# Fitting a nanobody to a molybdopterin synthase subunit

The binder covers a patch of β-strands and neighbouring loops, including the C-terminal tail, on the molybdopterin synthase sulfur carrier subunit of *Prochlorococcus marinus*. All structures and binding effects described here come from a computer model, not from measurement.

Target sequence: MKNNTSQIKVLLFAELSEKYGWDEKYLSLDLIEDKKAKSILKHININVAHQSIIVAINKEISSLEATVKDNDEVAFMPIFTGG

Starting nanobody: QVQLVESGGGLVQAGGSLRLSCAASGRISDIYNMGWYRQAPGKQRELVAAIIFREFTKYGDFVKGRFTISRGNAKNTVYLQMNSLSVEDTAVYYCAAISIGDFLGNVEDPSQWKYWGQGTQVTVSS

Predicted starting complex, target first:
Amino acid sequence: MKNNTSQIKVLLFAELSEKYGWDEKYLSLDLIEDKKAKSILKHININVAHQSIIVAINKEISSLEATVKDNDEVAFMPIFTGG
Amino acid sequence: QVQLVESGGGLVQAGGSLRLSCAASGRISDIYNMGWYRQAPGKQRELVAAIIFREFTKYGDFVKGRFTISRGNAKNTVYLQMNSLSVEDTAVYYCAAISIGDFLGNVEDPSQWKYWGQGTQVTVSS
């Protein structure tokens, strides 16, 4: 059966990586019911406000409402309040 | 203090190509999010392309695959490859930058960017 190993690569940047203690993981996409980027955050238990996060899918800046597909690379980056 | 130096602008015929360059100088130990904006006479400054966290990109809708932003080998250097130019691309092109630690998240908002170059004129003739 094809797709028994459906997965995505999840990357954390900057203070997200430091706070949670990792910078790269592979996840089964089947564990993400609606296949949306925001639901990945919930699954990996990253507890930040959505306006504090930028997501990129396959190196292109996207929306947290975007649909993620098998073999996608999904990167989460924090937003900073700068001077 | 960071200063941005653009180069590569000029006159080009429609259908042609140009490559713009921008390098940061001054306090360059930091890593910067960088991008390109343009402004035609009588219009507001608009995003052409941005690259943040060294690798993630956003393009203005008008680009439609014609332009590519890339990083150079030198730290805090970016290029804009512009292909299939039309007269509507005539504008002053500005390099913009903000420290990765100061990034505010909306690359399409010119007020989000801290440093700006002087601009380089691109003129496309028919």

Residues are numbered sequentially along each chain, without an antibody numbering scheme. Each candidate makes replacements in the baseline, the best nanobody so far, and is compared with it.

## The aromatic side chains of CDR2 and CDR3

What happens when F56Y and K58L in CDR2 join G105S in CDR3? Predicted binding is weaker. In the baseline, binder F56 nestles among target F13, A56, K59, A75 and M77, binder K58 rests on target I61, and binder G105 grazes target I54 and I79. A hydroxyl may be unwelcome in the largely nonpolar site around F56, but the candidate's placement is too uncertain to tell.

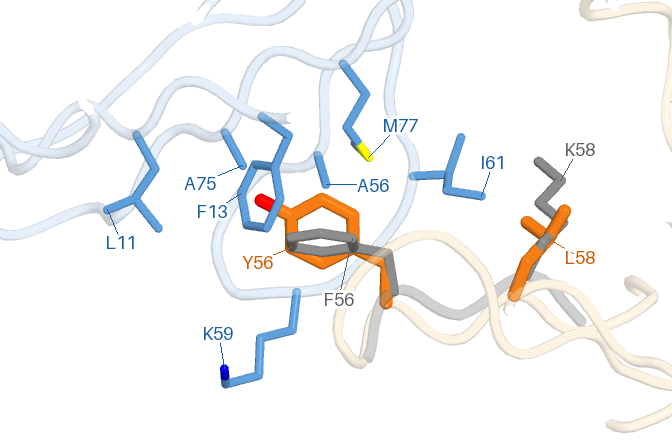
F56Y and K58L are overlaid on the earlier pose near target F13, I61 and M77, with old side chains gray, new ones orange and target residues blue. Only one of the repeated predictions is pictured each time, with dashes for its possible hydrogen bonds; the text counts only contacts that most of the models share.

How does CDR3 respond to D102A with F103Y? Predicted binding is about the same, so the baseline stays. Binder D102 only brushes the target's tail, while binder F103 leans on target I54 and forms a backbone hydrogen bond with target F80. Tyrosine could preserve both roles, although no reliable pose confirms this.

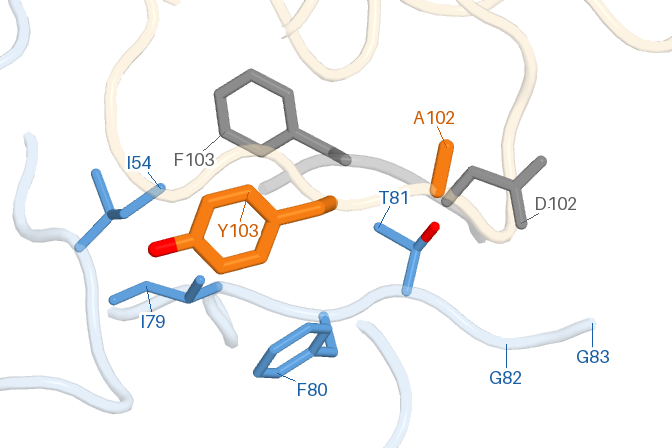
D102A and F103Y appear beside target I54 and I79 through G83.

What about F103L with G105Y? The calculation disfavors the pair and cannot place the candidate with confidence. One replacement removes the ring lying against target I54, and the other puts a bulky ring where glycine sits close to target I54 and I79. Crowding is one possible explanation.

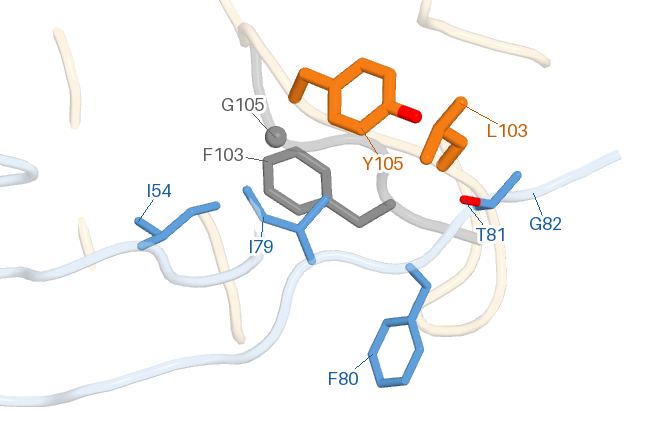
F103L and G105Y are overlaid on the earlier pose near target I54, I79 and F80.

And if F103L comes with L104R instead? The predicted effect is roughly neutral, and neither is kept. Binder L104 ordinarily lies against target T81, but where the arginine goes is unresolved. Since F103L appears here without a net cost, G105Y becomes the likelier cause of the previous loss.

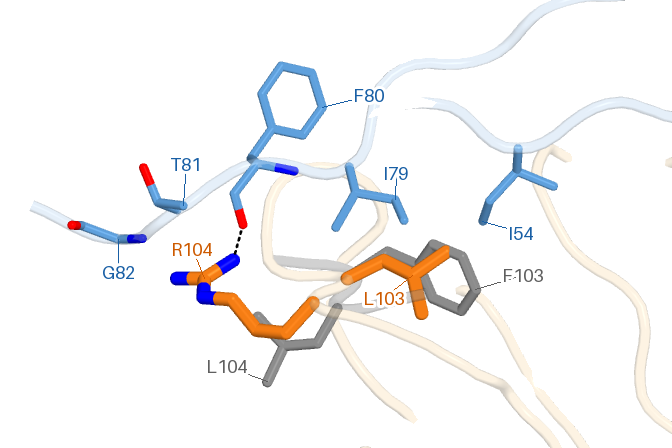
L104R and F103L are shown with target I54, F80 and T81.

What does shifting a negative charge along CDR3, through G101E and D102S, do? Predicted binding hardly changes, and the baseline stands. Binder E101 skims target F80 as the glycine does, while S102 gives up the aspartate's faint contacts with target F80, G82 and G83. Those contacts seem to contribute little.

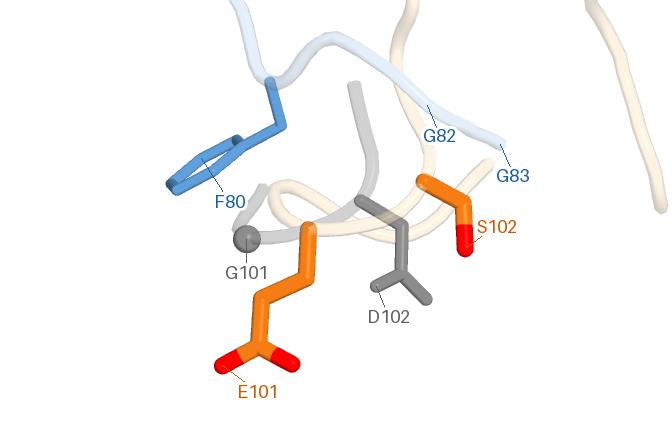
G101E and D102S are shown with target F80, G82 and G83.

## The strand face and the adjoining tail

How does the binder fare with F53G and G105F? It is a poorer predicted binder, with no dependable pose. Glycine removes the ring that binder F53 sets against target M77, while phenylalanine adds bulk near target I54 and I79. Every candidate replacing G105 has lost ground, hinting at limited room or a need for glycine's flexibility, though each carries other replacements too.

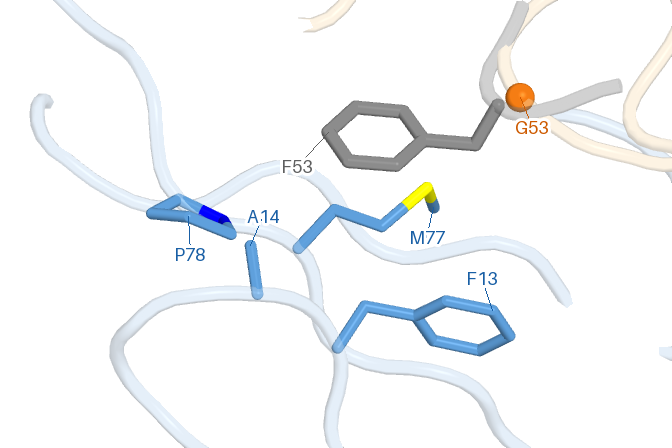
F53G is overlaid on the earlier pose near target F13, M77 and P78.

What follows from I52L, F56V and F103S together? The predicted effect is negative. Baseline I52 touches target I54 and I61, and leucine changes its branching, while the other replacements shrink two contacting rings. Lost nonpolar surface is a reasonable guess, since the new arrangement is uncertain.

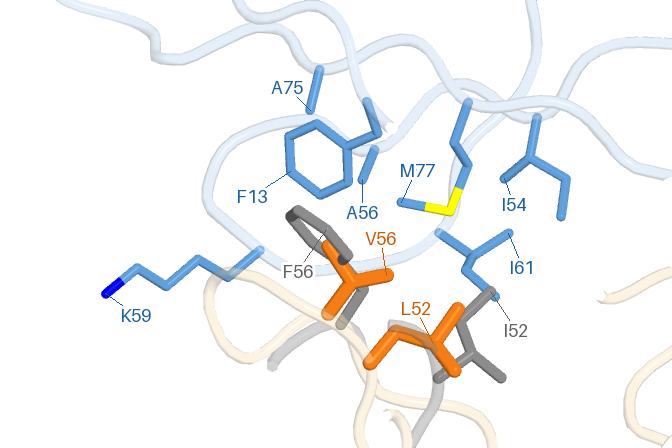
F56V and I52L appear among target F13, I54, I61 and M77.

How do F53G, E55L and F103N compare with the baseline? Predicted binding weakens. The replacements remove the rings facing target M77 and I54, along with the charge that lets binder E55 form a salt bridge to target K59. Any of these losses could matter, and there is no trustworthy pose to consult.

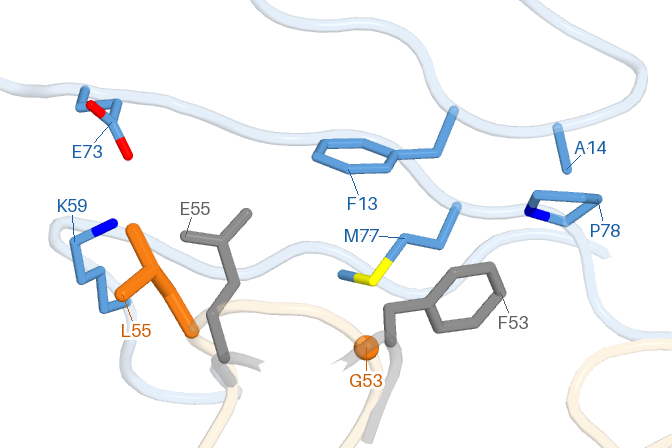
F53G and E55L are overlaid on the earlier pose near target F13, K59, E73 and M77.

What comes of combining F56L, G101Y and L104V? The calculation disfavors this candidate and leaves its position unsettled. Leucine and valine stay nonpolar but offer less surface to the target's strand face and its T81, respectively, while tyrosine adds bulk near target F80. All three alternatives to binder F56 occur in losing candidates, suggesting without proving that phenylalanine suits its site.

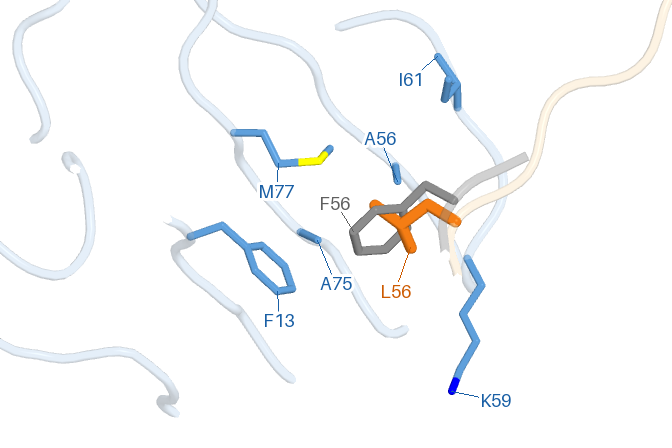
F56L is shown with target F13, A56, A75 and M77.

What do F53L, E55Y and V107L bring? The modelled interface improves greatly, and this candidate becomes the baseline. In place of the salt bridge, binder Y55 spreads across target L11, F13, K59, E73 and A75 and hydrogen-bonds to E73. Tyrosine plausibly suits this mixed surface because its ring covers nonpolar atoms while its hydroxyl meets a carboxylate.

Binder L53 reaches target F13 as well as M77, whereas binder L107 makes only glancing contact with target I61. The neighbours adjust too: binder I52 moves from target I54 and I61 to M77, and binder F56 trades target K59 for I61 and F76.

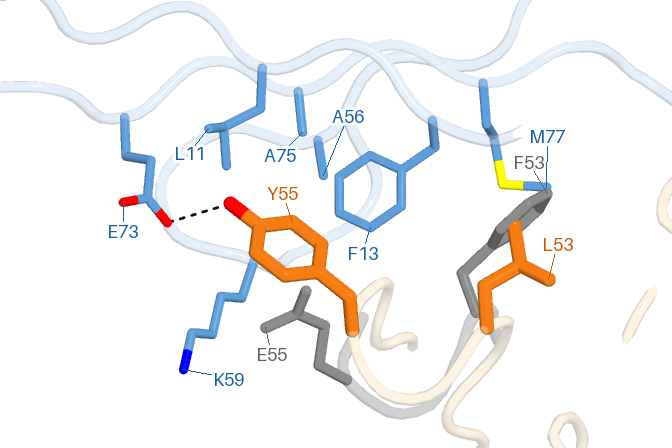
E55Y and F53L appear with target L11, F13, K59, E73 and M77.

What if L53F and Y55E restore the original CDR2 while L107 stays? Predicted binding is much weaker, so the baseline holds. The salt bridge to target K59 returns, but the tyrosine's broad contact and hydrogen bond vanish, and binder F53 rests on target M77 alone. The earlier gain therefore appears to depend on the CDR2 pair, with V107L insufficient by itself.

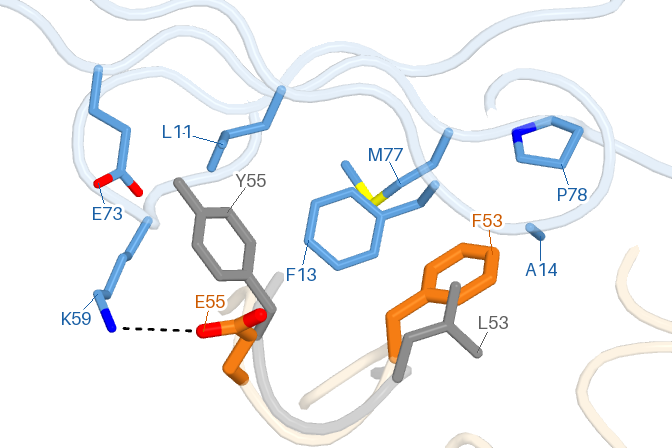
Y55E and L53F are shown with target L11, F13, K59, E73 and M77.

How does Y55I fare alongside G101Y? The predicted effect is strongly negative, and no clear pose emerges. Isoleucine is nonpolar but lacks tyrosine's reach and its hydroxyl for target E73. That may explain the loss, although G101Y, near target F80 and G82, also appears in an earlier disfavored candidate.

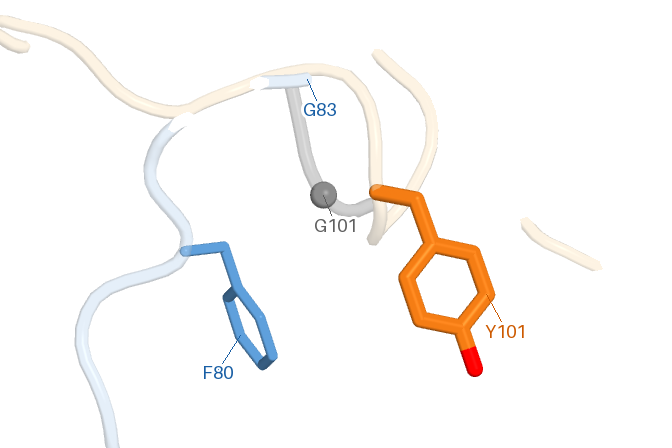
G101Y is overlaid on the earlier pose beside target F80 and G83.

## Along CDR3 and across to CDR2

What is the effect of two acidic replacements in CDR3, I100E and N106D? The candidate is a better predicted binder, and both join the baseline. Neither position holds a steady contact with the target before or after, so the contacts do not explain the gain.

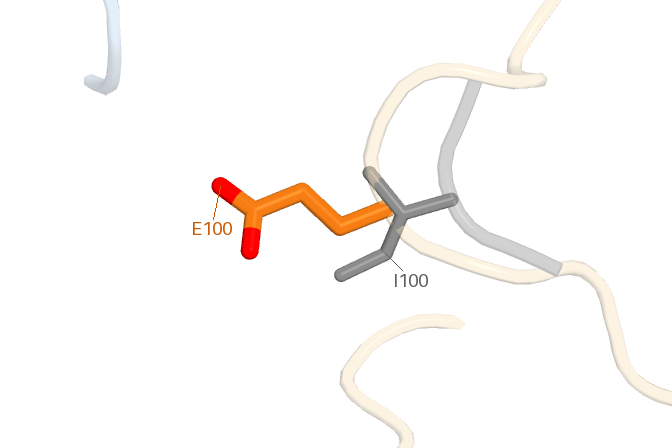
I100E is shown with no target residue near enough to draw.

On this background, what do Y55E and G101R do? The modelled interface deteriorates sharply. Binder R101 merely brushes target F80, just as glycine does, while binder E55 again exchanges the tyrosine's contacts for a salt bridge to target K59. Binder L53 also loses target F13. Position 55 is the likelier cause: an exposed charge pair competes with water and may repay less than a well-seated ring.

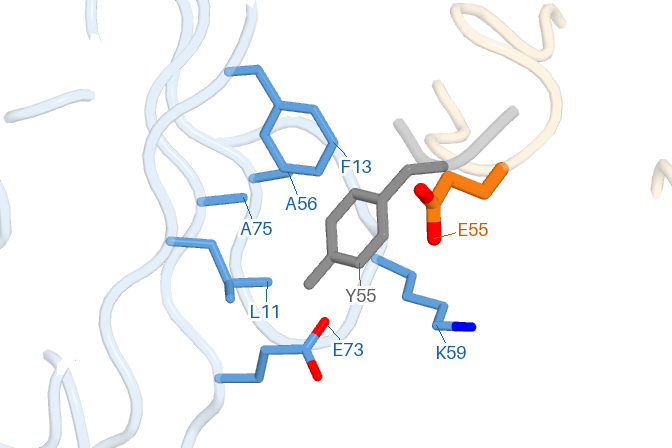
Y55E appears beside target L11, F13, K59 and E73.

Where do Y55A, F103G and L104I lead? They give a far poorer predicted binder, whose placement is uncertain. Alanine cannot span the tyrosine's patch, glycine removes a ring now lying on target I54 and M77, and isoleucine reshapes the side chain facing target T81. Both loops probably lose packing, so no single replacement takes the blame.

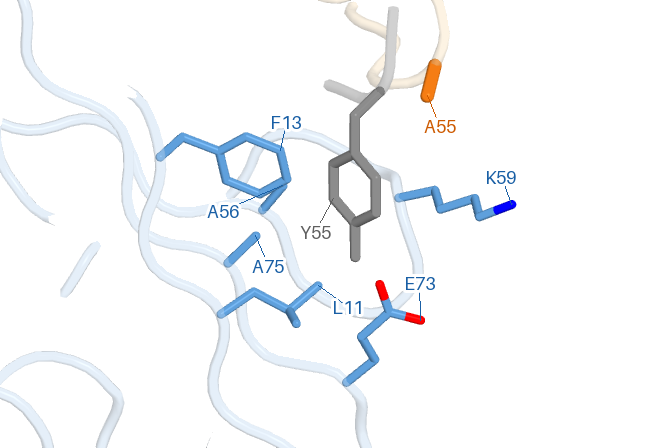
Y55A is shown with target L11, F13, E73 and A75.

What changes with D102G and Q112N in CDR3? Predicted binding is stronger, and both are carried forward. Binder G102 lightly touches target I79, F80 and T81, where aspartate grazes only F80, and binder position 112 still has no steady contact. Nearby, binder G101 gains a backbone hydrogen bond with target T81, binder E100 meets target G82, and binder L53 reaches target T81. Glycine may let the loop settle against the tail, although its effect is not separated from that of Q112N.

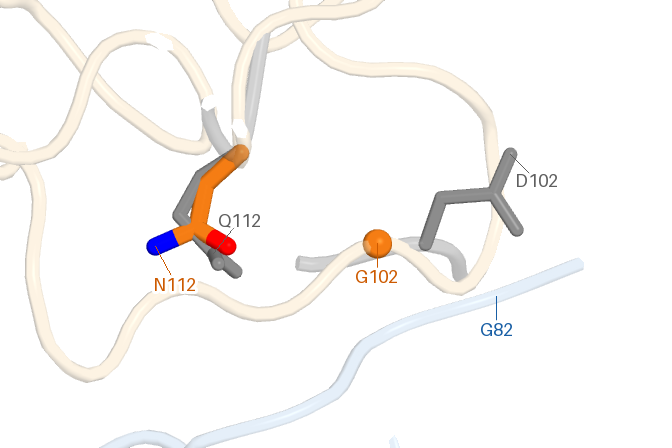
D102G and Q112N are shown with target G82.

## The whole interface

The best design carries F53L, E55Y, I100E, D102G, N106D, V107L and Q112N. It is a far better predicted binder than the starting nanobody, and its interface is modelled with confidence.

Final nanobody: QVQLVESGGGLVQAGGSLRLSCAASGRISDIYNMGWYRQAPGKQRELVAAIILRYFTKYGDFVKGRFTISRGNAKNTVYLQMNSLSVEDTAVYYCAAISEGGFLGDLEDPSNWKYWGQGTQVTVSS

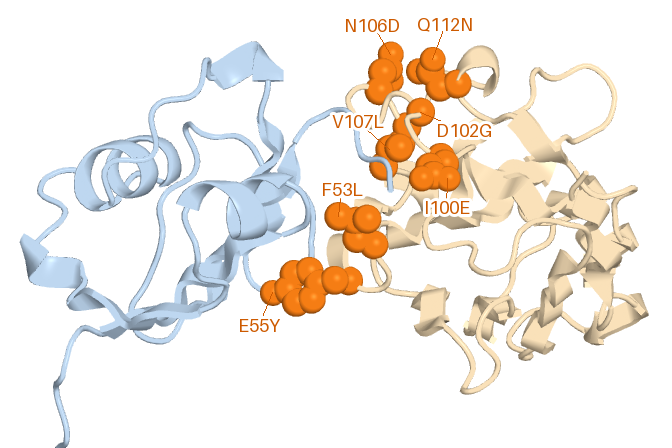
The final complex shows the target in pale blue and the binder in pale orange, with side chains that differ from the start as orange spheres.

On the target's strand face, the predictions favor broad packing by CDR2. That means tyrosine at binder position 55, covering target L11 and F13 and bonding to target E73, with phenylalanine at binder position 56. Binder I52 and L53 supply aliphatic side chains against target M77, while binder T57 pairs its backbone with target K59 and I61.

Along the tail, they favor nonpolar contact and backbone pairing by CDR3. Binder F103 lies on target I79 and F80, and binder L104 covers target M77, I79 and T81. The backbones of binder L104 and G101 bond to target I79 and T81, respectively. Glycine at binder position 102 and acidic residues at 100 and 106 accompany gains, though none is tested alone.

The predictions argue most strongly against giving up binder Y55, even for a salt bridge. More tentatively, because the replacements come in groups, they disfavor replacing binder F56, stripping position 53 down to glycine, or adding a side chain at position 105.